Biochemist: A phenylalanine lies on a strand of our target, a T9SS type A sorting domain-containing protein from the Bacteroidota/Chlorobiota group, near a loop bearing two leucines.

The target sequence is: MKTAPDITYVKRKSEPIIPQTTILWQNYPNPFNPKTSIRYSIRSNLDVSIKVYDLLGKEIATLVNEKKPAGAYTVEFDASKLSSGIYFYQLQAGDFIETKKMILMR

The starting 74-residue minibinder is: MSEKEEAIVFLKEYLRKKRLSKKSRRIFERAIEIFEESKDYKEAALRLLKELPDASADEILAMIGGGRLGYLEQ

The predicted pose of the binder on its target:
């Protein structure tokens, strides 16, 4: 079996890996100071938002707000202008909504 | 109407409209009591985090963000 002429064995960066489910992961690091990464995946082409709220429910950041193809993603959150405390981040992808809590320790 | 009073109105409507488990219903009923007992919205929000350890992040955000976040439309 030769690799050069067989297209099945050629690695291609252009084809996305389609996740089986829409998922929001816990941020890492957590607690964090002042930057953290939020991983998520979406199983289809959807309108996606990730918004951050403080403990009073005030929206303090929008990290993602766009149509995105199915895939796995990471977005960085930089909280260098915020006080230590508990914050919420929420993924909305079509009808999927999930919220997680993160702890800023400045 | 104060933010605290708006939250109470929202939470009562949320309980009426949403199909909640017995656990979640008790959590939201306790949240209403916390808002009623608290001087203002900020005091209530802090108490929710301390007194409702079994509430999910989605539930807490619904309680504190309420109608502003569209939770009755879901």
């Amino acid at each position: 079996m030769k690799t050069a002429p067989d297209i099945t064995y050629v690695k291609r960066k252009s084809e996305p890996i389609i996740p089986q489910t829409t998922i929001l992961w816990q941020n890492y690091p957590n607690p964090f100071n002042p930057k953290t990464s939020i991983r998520y995946s979406i199983r289809s082409n959807l309108d996606v938002s990730i918004k951050v709220y403080d403990l009073l429910g005030k929206e303090i950041a929008t990290l993602v707000n766009e149509k995105k193809p199915a895939g796995a993603y990471t977005v960085e959150f930089d909280a260098s202008k915020l006080s230590s405390g508990i914050y919420f981040y929420q993924l909305q992808a079509g009808d999927f909504i999930e919220t997680k809590k993160m702890i800023l320790m400045r | 109407m104060s933010e605290k009073e708006e939250a109470i109105v929202f939470l009562k409507e949320y309980l009426r409209k949403k199909r909640l488990s017995k656990k979640s219903r008790r959590i939201f009923e306790r949240a209403i009591e916390i808002f009623e007992e608290s001087k203002d919205y900020k005091e209530a929000a802090l108490r929710l985090l301390k007194e409702l350890p079994d509430a999910s992040a989605d539930e807490i955000l619904a309680m504190i963000g309420g109608g502003r976040l569209g939770y009755l439309e879901q």

How do they meet?

Structural biologist: Every structure and binding effect here is computed, not measured. That phenylalanine, target F88, touches A57, I60 and I64 of binder helix 4. Binder helix 3 rests against the target's leucines, L55 and L56, while binder D58, R68 and Y71 supply hydrogen bonds. We compare each variant with the reference, meaning the best design so far.

Biochemist: Judge the A62V variant: does predicted binding drop?

Structural biologist: No, it climbs, and A62V enters the reference. Neither alanine nor valine at this helix 4 position keeps steady contact with the target. Nearby, binder D58 gains contact with target E98, and binder L61 with target Q90, so the benefit may be indirect.

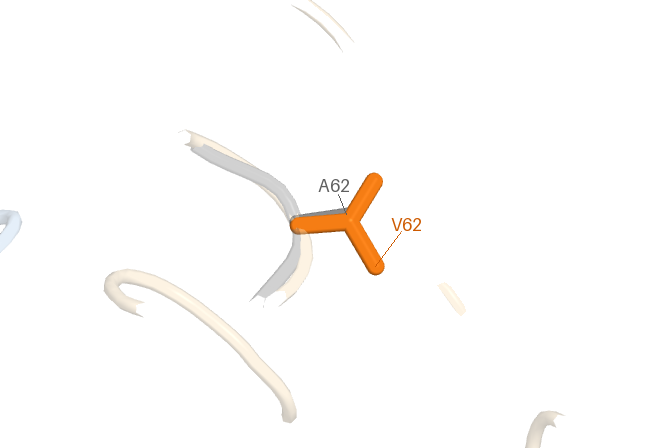
A62V, with the old side chain gray and the new one orange; target residues, otherwise blue, are too distant to appear. Here and below, any dashes link polar atoms that lie close in one sampled model; the text follows the consensus of the predictions, so the two can differ.

Biochemist: Will A57R let the binder engage the target more strongly?

Structural biologist: No, far less strongly, by prediction. Binder A57 nestles against target F88, T99 and K100, and with arginine no reliable arrangement emerges. The long side chain probably doesn't fit.

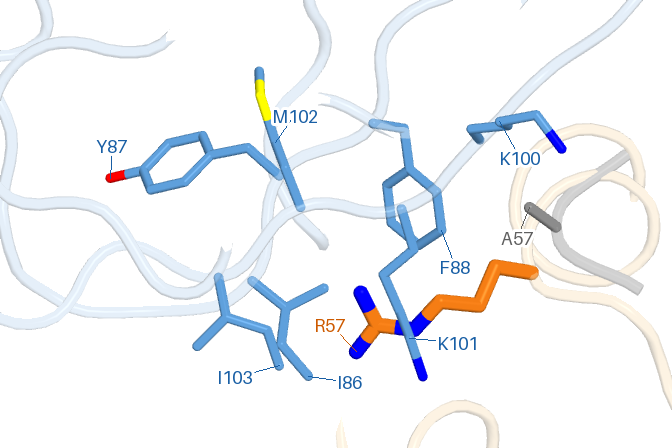
A57R laid onto the earlier design's pose, near target I86, F88, K100 and K101.

Biochemist: Is A57E predicted to be the better binder?

Structural biologist: No, predicted far worse. Glutamate might seem a partner for target K100, but the complex becomes uncertain. Placing a charge where alanine meets target F88, right beside the binder's acidic D58, may be costly.

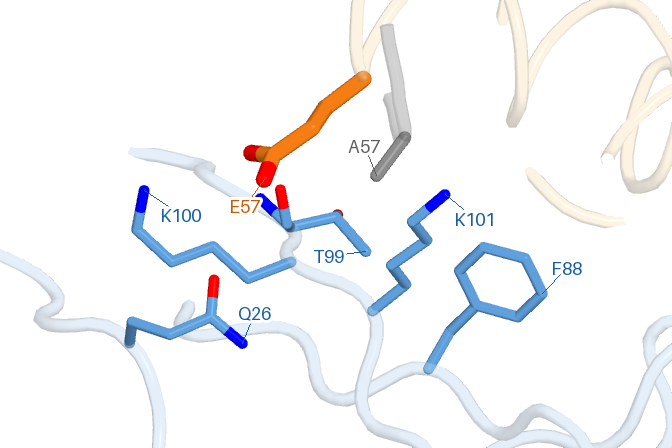
A57E with target F88, T99, K100 and K101.

Biochemist: What is the expected outcome of L49K relative to the reference?

Structural biologist: Likely much impaired. Binder L49, on helix 3, only grazes target L55, I86 and F88, yet lysine leaves the binder without a convincing placement. I infer that this greasy patch tolerates a charge poorly.

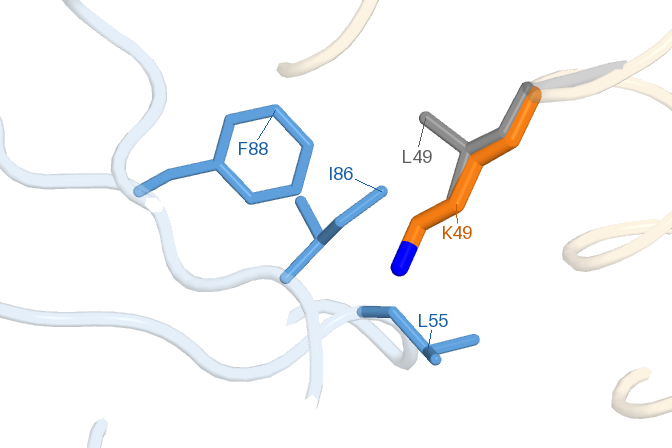
L49K laid onto the earlier design's pose, with target L55, I86 and F88.

Biochemist: Is D58N predicted to bind more strongly?

Structural biologist: Yes, it appears to, and D58N is carried forward. The aspartate on helix 4 touches target E98 and hydrogen-bonds to the side chain and backbone of target T99. Asparagine gives up E98 and the backbone bond, but bridges target T99 and Q90. Its amide both donates and accepts hydrogen bonds, which may suit these neutral partners.

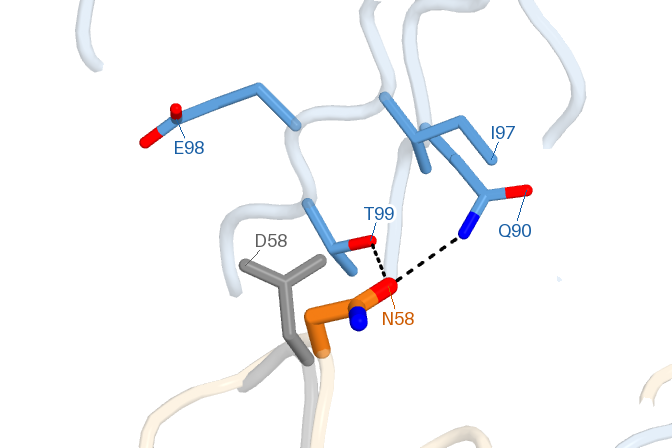
D58N with target Q90, I97, E98 and T99.

Biochemist: How do K42R and A57E together change affinity?

Structural biologist: They probably leave it about unchanged in the model, and neither is kept. On helix 3, binder position 42 shifts from target L56 to L55. Binder E57 touches target T99 and K100 but loses F88, which binder L49 now meets. Glutamate may be tolerated this time because of K42R, or because D58N has removed the neighboring charge; this variant can't distinguish the two.

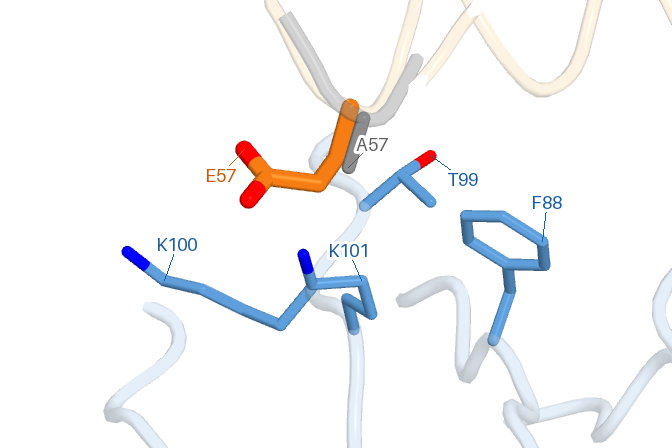
A57E beside target F88, T99, K100 and K101.

Biochemist: Judge A45L with L61V: does predicted binding drop?

Structural biologist: Yes, it drops sharply. In the reference, binder A45 meets target L55, and binder L61 lies against target Y53 and T99. The variant has no dependable bound structure. Crowding at 45 or lost reach at 61 could be responsible.

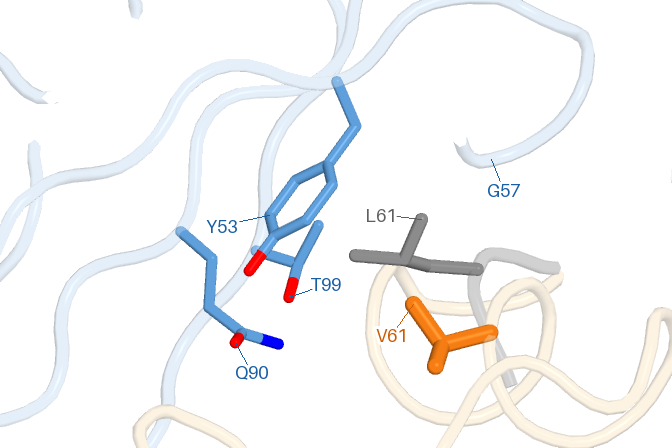
L61V laid onto the earlier design's pose, with target Y53, G57, Q90 and T99.

Biochemist: Will R68S let the binder engage more strongly?

Structural biologist: No, less strongly, the prediction says. R68, in the binder's terminal loop, hydrogen-bonds to the backbone of target L56. Serine instead uses its own backbone to bond to target Q90, and binder L61 picks up target F88. Those gains apparently don't repay the loss of arginine's long reach.

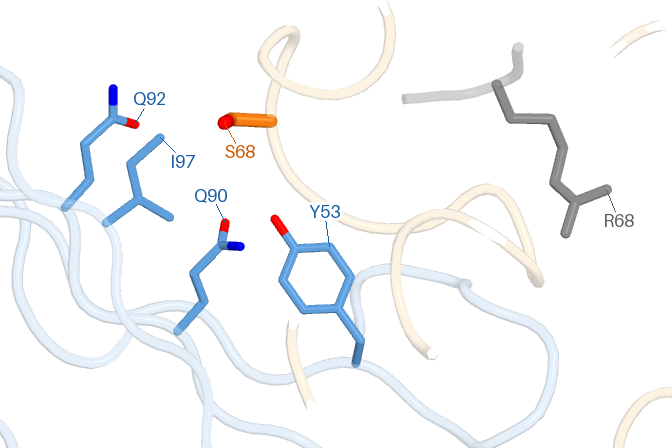
R68S, with the old binder laid onto the new pose, near target Y53, Q90, Q92 and I97.

Biochemist: Is I64L predicted to be the better binder?

Structural biologist: No, predicted far worse. Binder I64 fits against target L55, L56, G57 and F88, whereas leucine merely brushes that loop and misses F88. The two side chains are equal in size and similarly greasy, so the position of the branch probably matters.

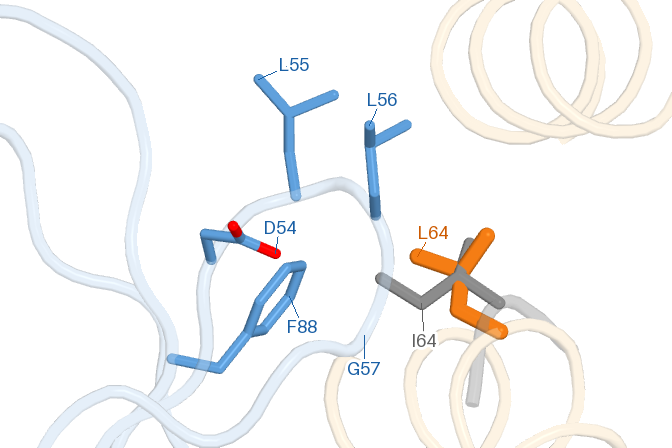
I64L with target L55, L56, G57 and F88.

Biochemist: Give me the expected outcome of A57D with I64H.

Structural biologist: Likely severely impaired, with no trustworthy placement of the binder. Both original residues touch target F88, and both replacements are more polar. Burying either against that ring could be unfavorable, but their effects aren't separated.

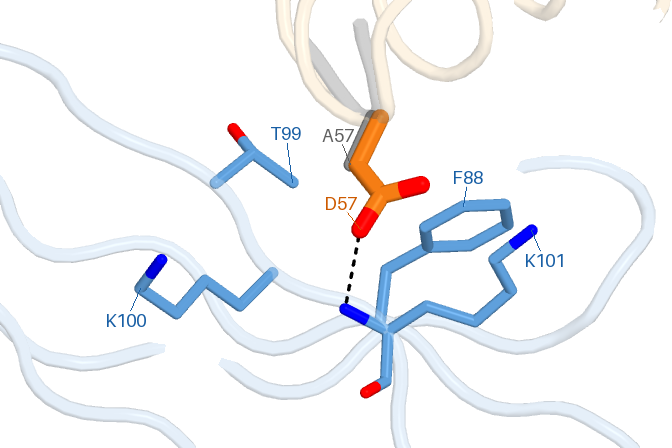
A57D with target F88, T99, K100 and K101.

Biochemist: Is L49R with L61F predicted to bind more strongly?

Structural biologist: No, it appears to bind far more weakly. In the reference, binder L49 touches target L55, and binder L61 touches target Y53 and T99. The new arrangement is too uncertain to read, so charge at 49 and bulk at 61 both remain suspects.

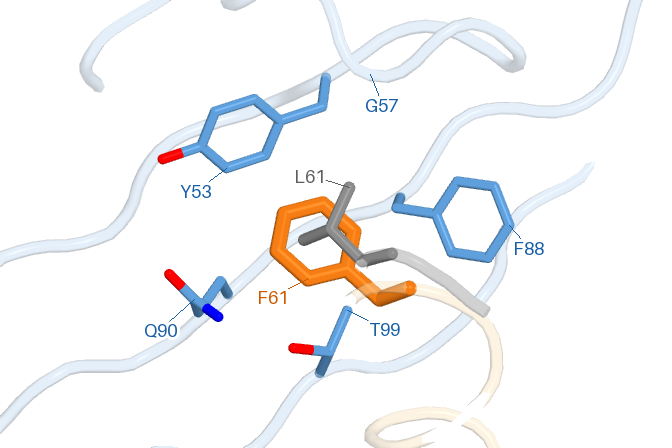
L61F with target Y53, F88, Q90 and T99.

Biochemist: How does L61V alone change affinity?

Structural biologist: It probably lowers it greatly, and the predicted complex is unsettled. Valine is shorter and less comfortable in a helix, so it may fail to reach target Y53 and T99. This mutation could account for the earlier loss alongside A45L, whose own effect stays unknown.

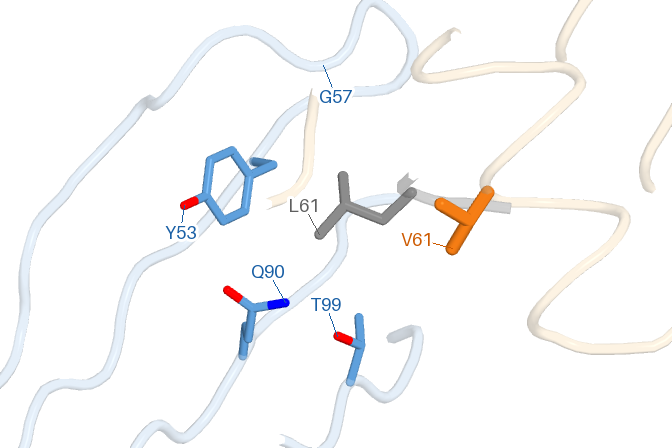
L61V with target Y53, G57, Q90 and T99.

Biochemist: Judge L49N with R68V: does modelled binding drop?

Structural biologist: Yes, steeply, and no clear binding mode remains. Asparagine puts a polar group where leucine meets target L55, while valine's side chain cannot reproduce arginine's hydrogen bond to the target L56 backbone. Either could contribute.

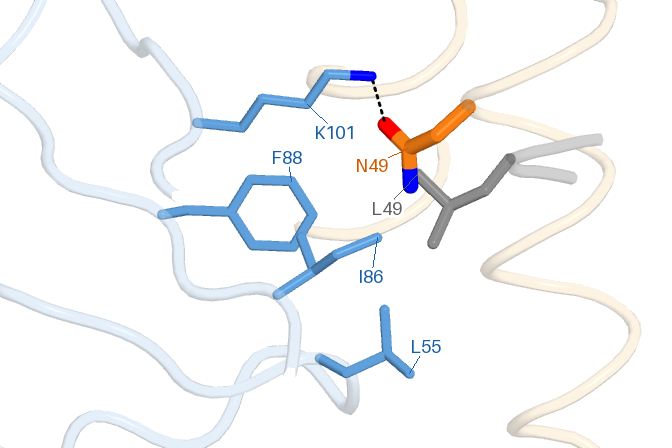
L49N with target L55, I86, F88 and K101.

Biochemist: Will Y41L let the binder engage more strongly?

Structural biologist: Yes, more strongly in the prediction, so Y41L joins the reference. Both side chains touch target L56 from helix 3, and leucine may simply match that nonpolar partner better. Binder L61 gains target F88, but binder I64 loses target L55, G57 and F88, so the contacts don't fully explain the improvement.

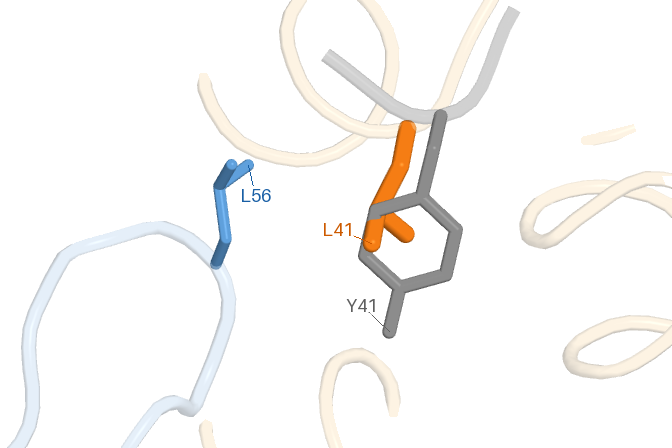
Y41L beside target L56.

Biochemist: Is L41V with L61F predicted to be the better binder?

Structural biologist: No, predicted far worse. Binder V41 still touches target L56, and binder F61 adds target T99 to Y53 and F88. Although binder I64 recovers its contacts, hydrogen bonds vanish between binder N58 and target Q90, and between binder R68 and target L56. Binder A57 also leaves target T99, suggesting that helix 4 sits differently.

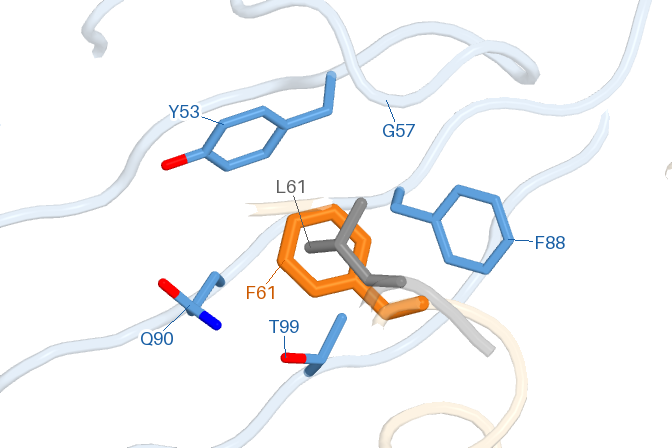
L61F among target Y53, F88, Q90 and T99.

Biochemist: What is the expected outcome of I60N with L61F?

Structural biologist: Likely much impaired relative to the reference. Binder I60 and L61 both lie against target F88, and the variant cannot be placed with confidence. A polar amide beside a bulkier ring plausibly spoils this hydrophobic face of helix 4.

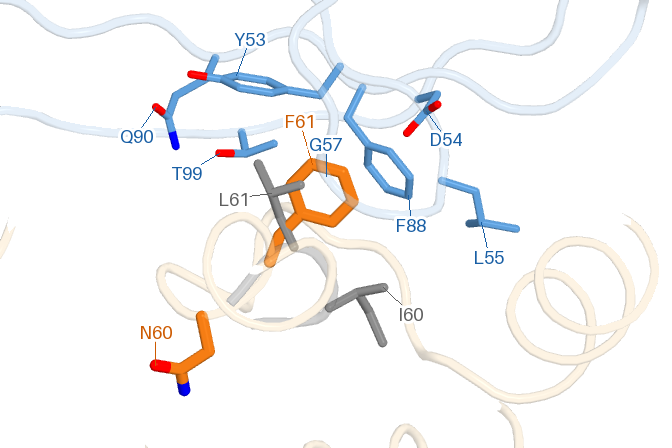
I60N and L61F with target Y53, L55, F88, Q90 and T99.

Biochemist: Is L61F alone predicted to bind more strongly?

Structural biologist: No, it appears to bind more weakly. The ring adds target T99 and binder I64 regains its contacts, but binder A57 loses target F88 and T99, and binder N58 loses its bond to target Q90. The bulk may lever that end of the helix away. The loss is milder than with L41V or I60N added, so each seems to do further harm alongside F61.

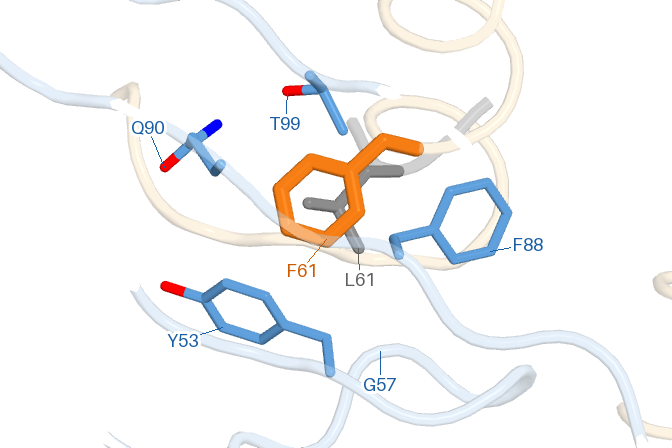
L61F near target Y53, G57, F88, Q90 and T99.

Biochemist: How do R68E and Y71R together change affinity?

Structural biologist: They probably raise predicted affinity greatly, and both are kept. Binder position 68 trades its bond to target L56 for a salt bridge with target K51, a backbone hydrogen bond to Q90 and contact with Q92. In the same loop, binder Y71's bond to target Q90 disappears, and R71 finds no steady partner. Binder L61 gains target Q90 and binder I64 regains target L55 and G57, while binder L41 and L69 leave target L56 and Y53, respectively. The salt bridge is an attractive explanation, but neither mutation is tested alone.

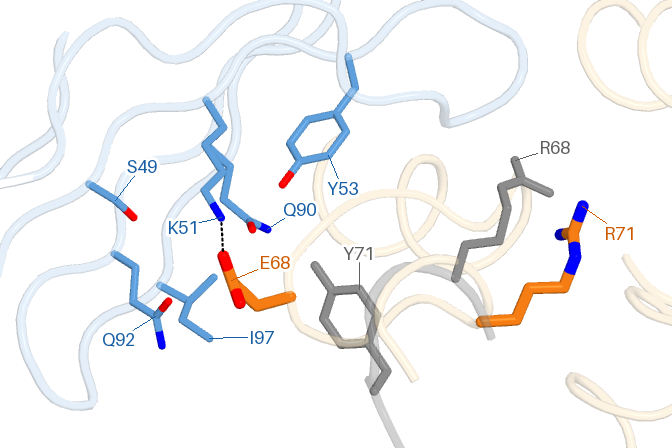
R68E and Y71R, with the old binder laid onto the new pose, near target K51, Y53, Q90 and Q92.

Biochemist: Which design comes out best overall?

Structural biologist: The one carrying Y41L, D58N, A62V, R68E and Y71R. It is predicted to bind far better than the start, with a confidently modelled interface.

Its sequence is: MSEKEEAIVFLKEYLRKKRLSKKSRRIFERAIEIFEESKDLKEAALRLLKELPDASANEILVMIGGGELGRLEQ

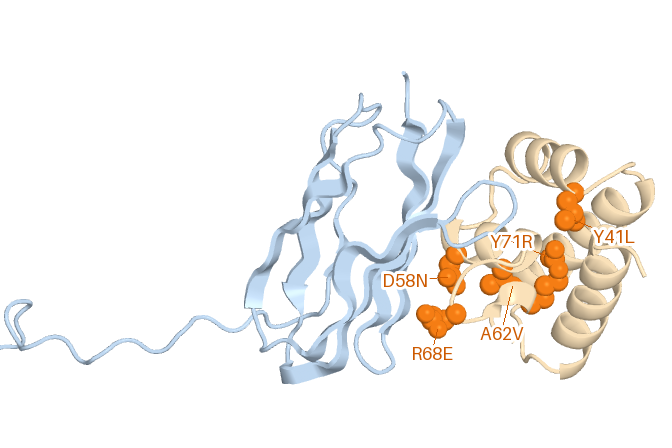
The whole final complex, with the target pale blue, the binder pale orange and side chains that differ from the start as orange spheres.

Biochemist: So what does this target want from a binder?

Structural biologist: The predictions favor a closely fitted hydrophobic face over target F88, Y53 and L55. On binder helix 4, that means a small alanine at 57, isoleucines at 60 and 64, and leucine at 61. On helix 3, binder A45, L46 and L49 cover target L55. Leucine at 41 and valine at 62 are also favored, though neither has a steady target contact in the final design.

Around that core, they favor polar partners: asparagine at binder 58 for target Q90 and T99, and glutamate at binder 68 facing target K51, when accompanied by R71. Binder E73 sits near target E59, a possible repulsion that remains untested.

They disfavor lysine at binder 49, serine at 68 and arginine at 57, where glutamate is tolerated in only one setting. They also warn against treating hydrophobic residues as interchangeable: valine or phenylalanine at 61 and leucine at 64 all weaken predicted binding.